The starting design was a nanobody (VHH) directed at a head-tail adaptor protein from Sphingobacterium.

Target sequence: MKLGKYDQKIQFVTWGKEPDGAGGYNPVEIVELTTFAQINQLQQSSDLEQAQLLLPETYRVRMIVRSGFNPVVGKDVKWRGEIFKISTTPRVESVRLQKEWIFDIVRGNNG

Starting nanobody: EVQLVESGGGLVKPGGSLRLSCAASGFTSEPSGEFWFRQAPGKEREFVSAISRDGDTDYADSVKGRFTISRDNAKNSLYLQMNSLRAEDTAVYYCVTFVYRGGEDIEYWGQGTLVTVSS

The predicted pose of the binder on its target:
């Protein structure tokens, strides 16, 4: 079975606070946008260097442009239950009759 | 060959409702995720709504709470229920499927159906 181009669900998130019952706060995920994207893993030039340096895997994301939403470097993106961060400056490209946001993500260090 | 045909457009007063339909034919495999776009006179095409194979939905902020996308896989049809219509919803509405196949981006667009919201 063949899937469509934008077959990956992603969420752009920010972090709020809620009381923990002990005078402190727990972080709470606030979803800004849920959308569908094409996601491809970018290949590394050397597997040995990656293993020795613990270099993060990088994924390229393509999504349809939305009015009123502009992704930025450092934004948290939830994909497959994990938090990633936008690592490259997003750009817009025209693809035939529509426009895409294109950016890369890497797994985040602190959720 | 893949064909998408929209229907259900027309003239409606503000606050009214319309239901758009899109019949798809000619696909060799089931596409996942389907889209509605619209284009108002003098403006660029803009995203309206999408639905994934798993039934997850996505909406532009301007239509959330008023529009509902749905799909009937047995009929290979996509629907857009539009409630509480406003003048700014006036546009040609297109159903769209995007496919990546053989290293190519492929876009299938219907011919469009006109929705006019006017008092």
């Amino acid at each position: 079975m063949k899937l469509g181009k934008y077959d990956q669900k992603i969420q752009f998130v920010t972090w709020g606070k809620e009381p923990d019952g002990a005078g402190g706060y727990n972080p709470v995920e606030i979803v800004e946008l849920t959308t569908f994207a094409q996601i491809n893993q970018l290949q590394q030039s050397s597997d040995l260097e990656q293993a020795q340096l613990l270099l993060p895997e990088t994924y390229r994301v393509r999504m349809i442009v939305r009015s009123g939403f502009n992704p930025v470097v450092g934004k948290d993106v939830k994909w497959r239950g994990e938090i990633f961060k936008i690592s490259t400056t997003p750009r817009v490209e025209s693809v035939r009759l529509q426009k895409e946001w294109i950016f890369d993500i890497v797994r985040g260090n602190n959720g | 060959e893949v064909q998408l045909v929209e229907s259900g457009g027309g003239l409606v007063k503000p606050g009214g409702s319309l239901r758009l339909s899109c019949a798809a034919s000619g696909f060799t495999s089931e596409p996942s995720g389907e889209f509605w776009f619209r284009q108002a006179p003098g403006k660029e095409r803009e995203f309206v709504s999408a639905i994934s194979r798993d039934g997850d939905t996505d909406y532009a902020d301007s239509v959330k709470g008023r529009f509902t996308i749905s799909r009937d896989n047995a009929k290979n049809s996509l629907y857009l229920q539009m409630n509480s219509l406003r003048a700014e919803d006036t546009a040609v509405y297109y159903c769209v499927t995007f496919v990546y196949r053989g290293g190519e981006d492929i876009e299938y667009w219907g011919q469009g159906t006109l929705v006019t919201v006017s008092s």

All structures and binding changes described here were predicted by computation, not observed in experiments. Residues are numbered sequentially along each chain, without an antibody scheme.

The binder's CDR2 lay against target Phe36, with Asp56 and Asp58 forming salt bridges to target Lys9 and Arg66. CDR3 reached across the target loops around Lys5 and Arg96. From the framework, Phe37, Phe47 and Trp109 rested on target Ile64, Arg66 and Leu97, respectively. This nanobody was the first baseline, meaning the best design so far, from which each variant was made and against which it was judged.

The first design carried Asp56→Phe + Phe98→His. Asp56 had touched target Lys9 and Phe36, while Phe98 in CDR3 had shared a backbone hydrogen bond with target Lys5 and nestled against target Tyr6, Ile64 and Gln98. The predicted effect on binding was strongly detrimental. No reliable pose emerged. Losing a charge pair or making a packed ring more polar could each have been responsible.

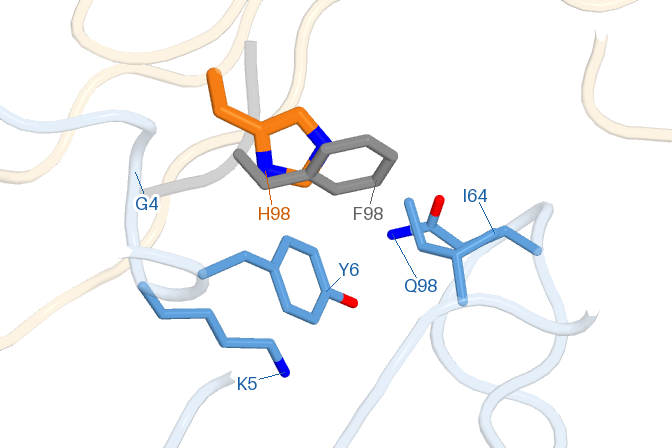
Phe98→His, with the old side chain gray, the new one orange, and target Gly4, Lys5, Tyr6, Ile64 and Gln98 blue. Throughout, dashed lines are the polar contacts of just the one model drawn; a bond that most other predictions lack is treated as absent in the text.

Tyr100→Lys + Glu107→Trp altered CDR3, where Tyr100 had leaned on target Lys5, and Glu107 had touched target Arg96 and hydrogen-bonded to the backbone of target Leu97. Compared with the baseline, this binder showed a large loss of predicted affinity. Its placement was uncertain, but making the loop more positive plausibly suited these basic neighbors poorly.

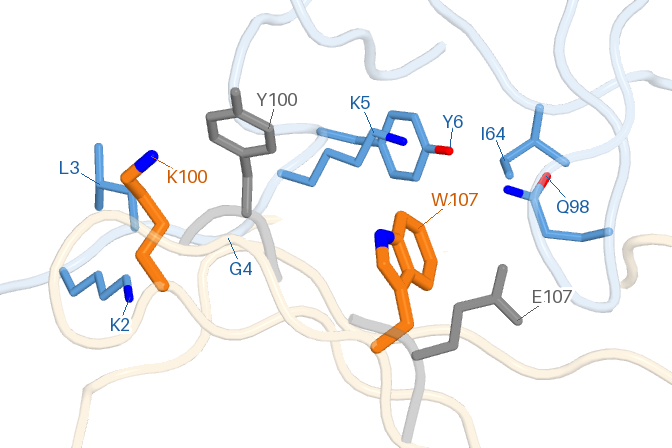
Tyr100→Lys + Glu107→Trp, overlaid on the earlier pose, with target residues including Lys5, Tyr6 and Gln98.

In Ser32→Arg + Asp56→Phe, the residues replaced were a CDR1 serine hydrogen-bonded to the backbone of target Gly4 and the aspartate paired with target Lys9. The substitutions left the modelled hold much looser, with no dependable pose. Two poor designs now shared Phe56, which cast suspicion on it without isolating it.

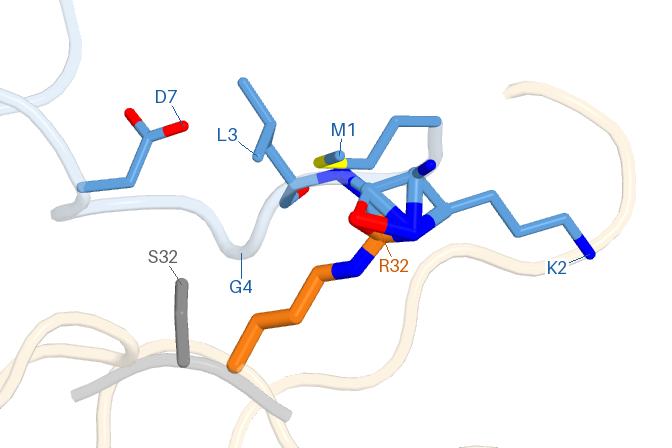
Ser32→Arg beside target Met1 through Gly4 and Asp7.

Asp105→Glu lengthened a CDR3 residue that had formed a salt bridge with target Lys5, touched target Val95 and hydrogen-bonded through its backbone to target Arg96. The computed effect was detrimental. The new contacts could not be assigned, but since the charge was conserved, side-chain reach probably mattered.

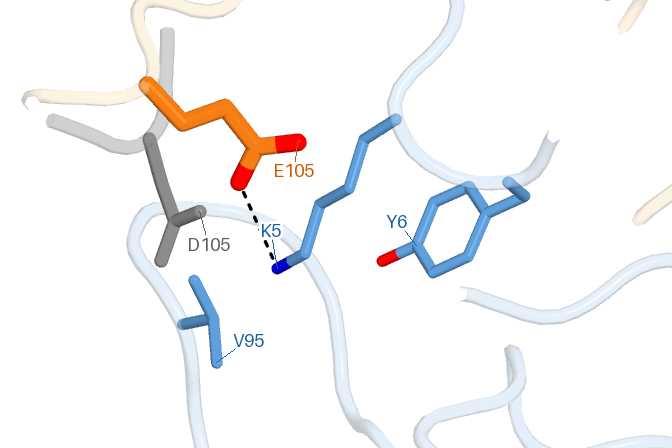
Asp105→Glu with target Lys5, Tyr6 and Val95.

Ile51→Leu changed a CDR2 residue that had only grazed target Phe36. Relative to the baseline, the binder lost predicted affinity. It had no trustworthy pose, and so marginal a contact did not explain the loss.

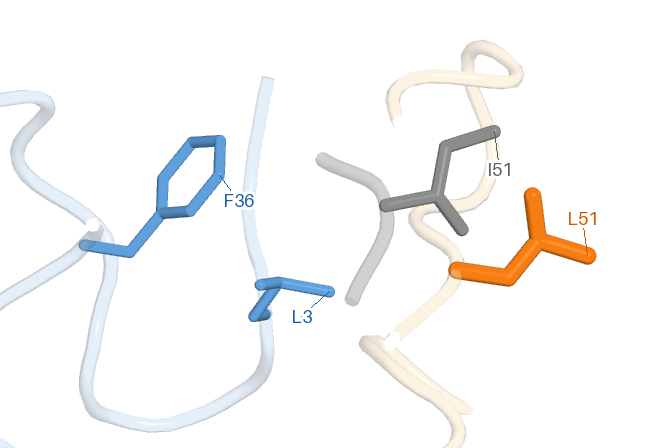
Ile51→Leu with target Leu3 and Phe36.

Asp56→Asn + Arg101→Tyr replaced the partner of target Lys9 and a CDR3 arginine that had lain against the like-charged target Lys2. The pair left the predicted hold far looser, and the pose was unresolved. Asparagine keeps aspartate's size without its charge, so a lost salt bridge may have outweighed any relief from repulsion, although the tyrosine could also have contributed.

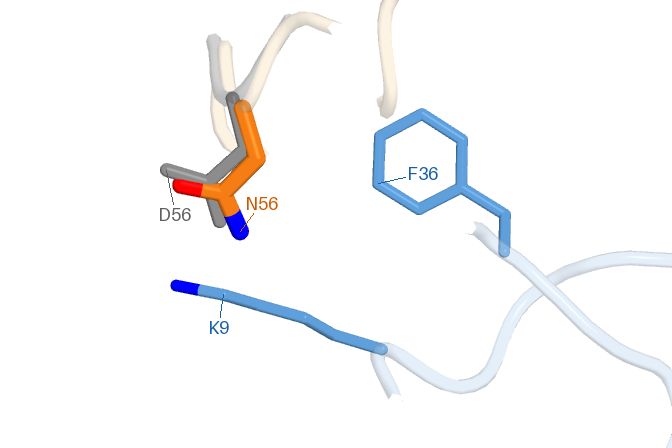
Asp56→Asn, overlaid on the earlier pose, near target Lys9 and Phe36.

Ser52→Asp + Asp58→Asn moved a negative charge within CDR2. Both original residues had touched target Phe36, and Asp58 had also engaged target Thr35 and Arg66. The modelled effect was severely detrimental. Without a credible pose, a charge placed against an aromatic face and disturbed polar contacts at position 58 both remained possible causes.

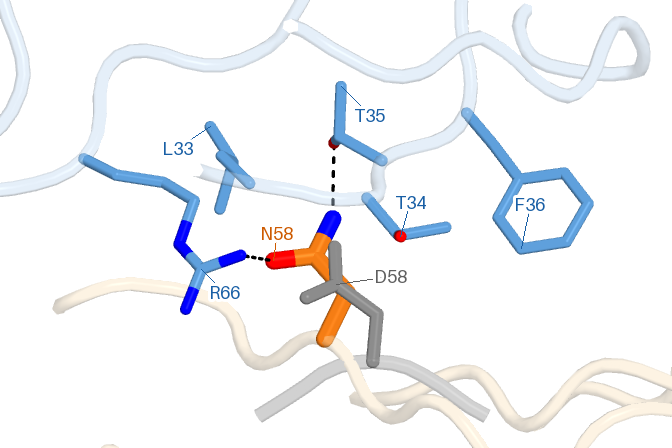
Asp58→Asn beside target Leu33 through Phe36 and Arg66.

Glu107→Asp shortened the CDR3 acid that had rested on target Arg96 and bonded to the backbone of target Leu97. Compared with the baseline, this binder showed a large gain in predicted affinity. Asp107 gave up the hydrogen bond but stayed against target Arg96 and formed a salt bridge with it. Removing one methylene apparently positioned the carboxylate better for the arginine. This design became the baseline.

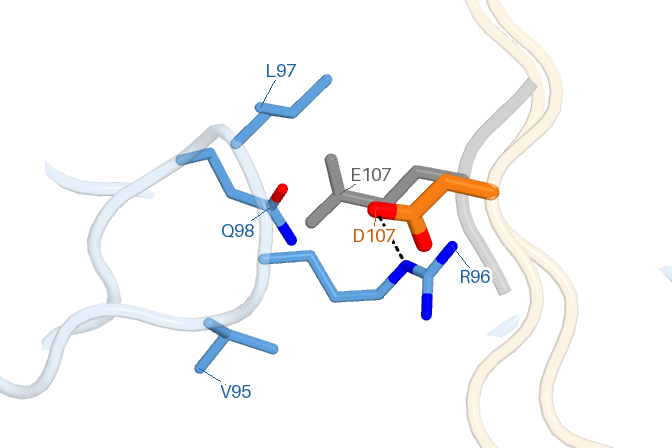
Glu107→Asp with target Val95, Arg96, Leu97 and Gln98.

On that background came Asp56→Ala + Arg101→Leu. Asp56 had still contacted target Lys9 and Phe36, whereas Arg101 no longer had a consistent partner. The substitutions left the computed hold much looser. No pose could be trusted, but stripping the charge and packing from position 56 seemed the likelier cause.

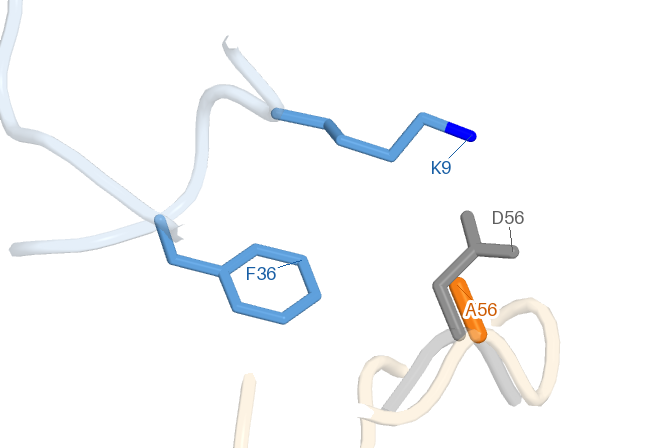
Asp56→Ala near target Lys9 and Phe36.

Val99→Ser replaced a CDR3 residue that had brushed target Leu3 and Lys5. Its predicted effect was essentially neutral. Serine only skimmed target Lys5, suggesting that this side chain contributed little either way. The baseline kept valine.

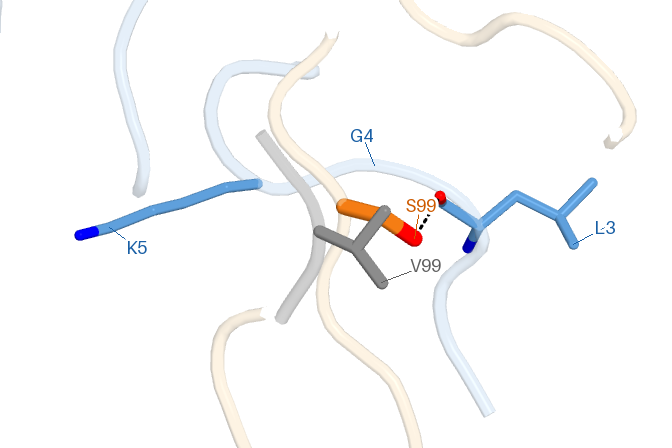
Val99→Ser with target Leu3, Gly4 and Lys5.

Asp105→Tyr put an aromatic ring in place of the acid paired with target Lys5. Against the baseline, the binder showed a loss of computed affinity. Tyrosine touched target Gly4 and Lys5 and hydrogen-bonded to the glycine's backbone, but the salt bridge was gone. Binder Phe98 gained packing against target Lys5 while losing its backbone bond there and its contact with target Ile64, and binder Asp56 lost its packing against target Lys9. The new contacts apparently did not repay the missing charge and these wider shifts.

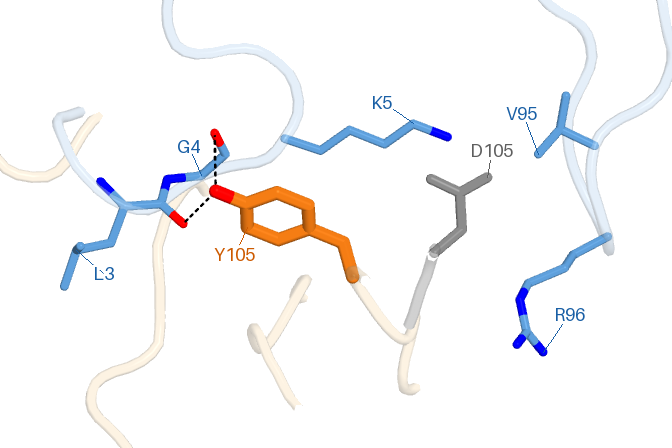
Asp105→Tyr among target Leu3, Gly4, Lys5, Val95 and Arg96.

Asp58→Glu extended the CDR2 acid that had lain against target Thr35 and Phe36, hydrogen-bonding to the former and pairing with target Arg66. It left the predicted hold far looser. The complex could not be placed reliably, but with charge unchanged, the longer chain may simply have fitted poorly beside the target strand.

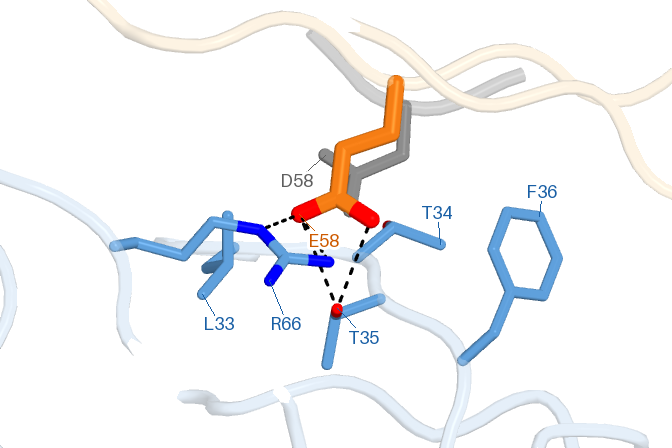
Asp58→Glu beside target Leu33 through Phe36 and Arg66.

Glu34→Tyr + Asp105→Ile changed a CDR1 residue with no lasting target contact and the acidic partner of target Lys5. The modelled effect was strongly detrimental. Tyr34 found no partner, and Ile105 touched the lysine without a salt bridge. Binder Arg45 gained contact with target Leu97, but Phe98 and Tyr100 lost their packing against target Ile64 and Lys5, respectively. The missing charge pair probably contributed, though Tyr34 could not be cleared.

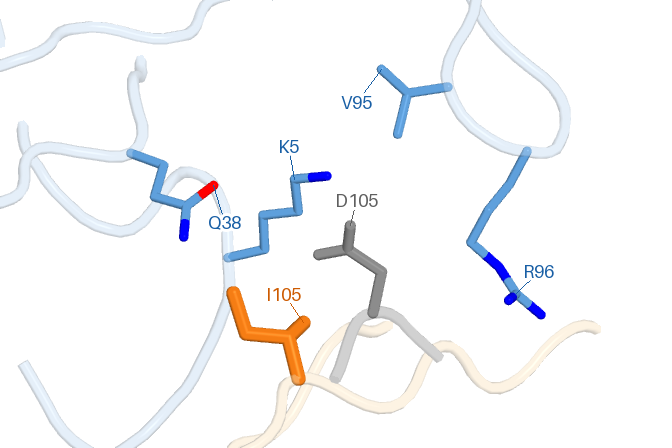
Asp105→Ile with target Lys5, Gln38, Val95 and Arg96.

Glu30→Ser + Gly33→Val altered two CDR1 residues, neither of which had consistently touched the target. Compared with the baseline, this binder gained predicted affinity. Ser30 remained out of contact, while Val33 settled against target Phe36. Added hydrophobic packing was the natural explanation, although valine was never tested alone. Both substitutions joined Asp107 in the new baseline.

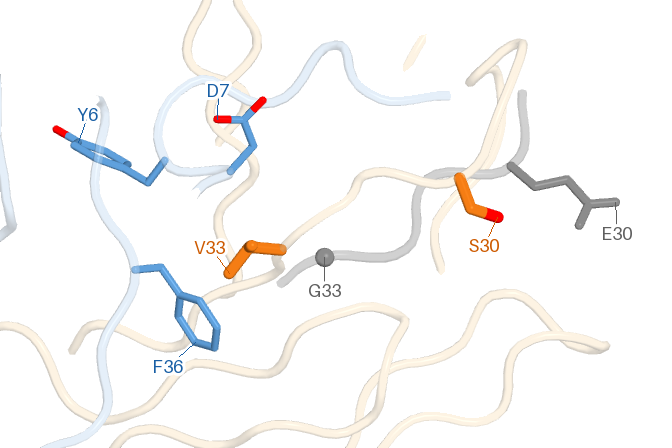
Glu30→Ser + Gly33→Val, with the old binder overlaid on the new pose, near target Tyr6, Asp7 and Phe36.

Ser30→Tyr enlarged the CDR1 serine that lacked a target partner. It left the modelled hold about as it was. Tyrosine made no persistent contact either, as expected of a position outside the interface, and serine was retained.

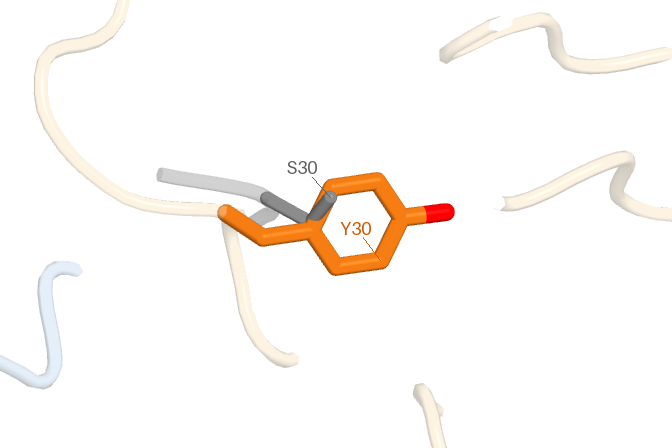
Ser30→Tyr, with no target residue near enough to be drawn.

Asp58→Ser + Tyr100→Phe replaced the acid contacting target Thr35, Phe36 and Arg66, and a tyrosine that now only brushed target Leu3, Gly4 and Lys5. The computed effect was roughly neutral. Ser58 hydrogen-bonded to target Arg66 and the backbone of target Thr34, while Phe100 leaned on target Lys5. The salt bridge at position 58 thus appeared dispensable here, perhaps offset by the hydrogen bonds, the phenylalanine or both. Neither substitution was carried forward.

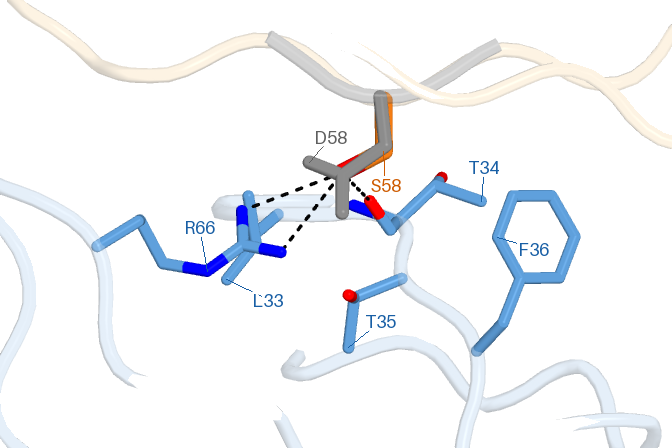
Asp58→Ser beside target Leu33 through Phe36 and Arg66.

Asp56→Trp exchanged the CDR2 acid that had touched target Phe36 and paired with target Lys9. Relative to the baseline, the binder showed a large loss of predicted affinity. Tryptophan still touched both residues, and the backbone of binder Tyr59 gained a hydrogen bond to target Arg66, but the salt bridge disappeared. This single substitution suggested that packing could not stand in for charge here, in keeping with every other design that removed Asp56.

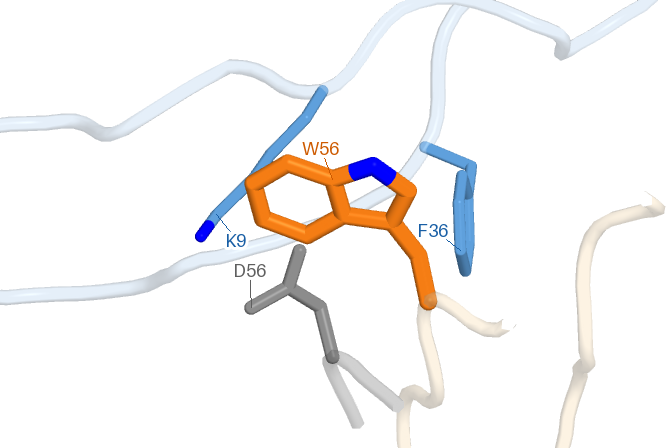
Asp56→Trp near target Lys9 and Phe36.

The best design overall carried Glu30→Ser + Gly33→Val + Glu107→Asp. It ranked far above the start in predicted binding, and its interface was modelled with confidence.

Its sequence: EVQLVESGGGLVKPGGSLRLSCAASGFTSSPSVEFWFRQAPGKEREFVSAISRDGDTDYADSVKGRFTISRDNAKNSLYLQMNSLRAEDTAVYYCVTFVYRGGEDIDYWGQGTLVTVSS

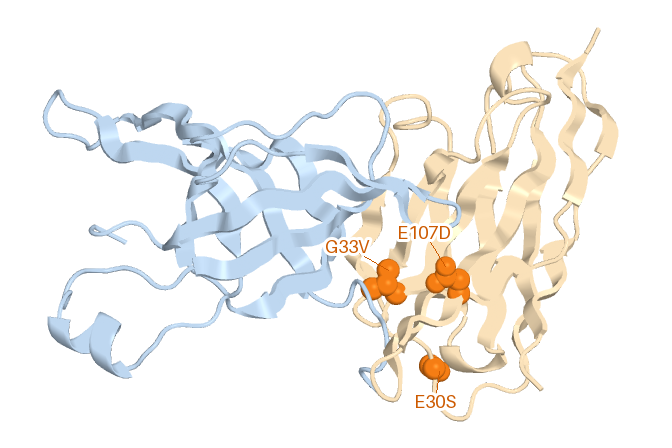
The whole final complex, with the target pale blue, the binder pale orange and the side chains that differ from the start as orange spheres.

Against this target, the predictions favored short acids facing basic residues: binder Asp56 at target Lys9, Asp105 at target Lys5 and Arg96, and Asp107 at target Arg96. Length mattered as well as charge, since aspartate outranked glutamate at binder positions 58, 105 and 107. Position 58 appeared to suit a compact polar residue able to engage target Arg66, either aspartate or, alongside Phe100, serine.

The favored design also covered the target's nonpolar surface, with Val33 on target Phe36, Phe35 and Phe98 on target Tyr6 and Ile64, and the untested framework aromatics on target Ile64 and Leu97. Binder positions 30 and 99 tolerated the alternatives tried. The predictions argued for keeping Ile51, and against lengthening the interface aspartates or trading Asp56 or Asp105 for uncharged side chains, even ones that still packed against the target.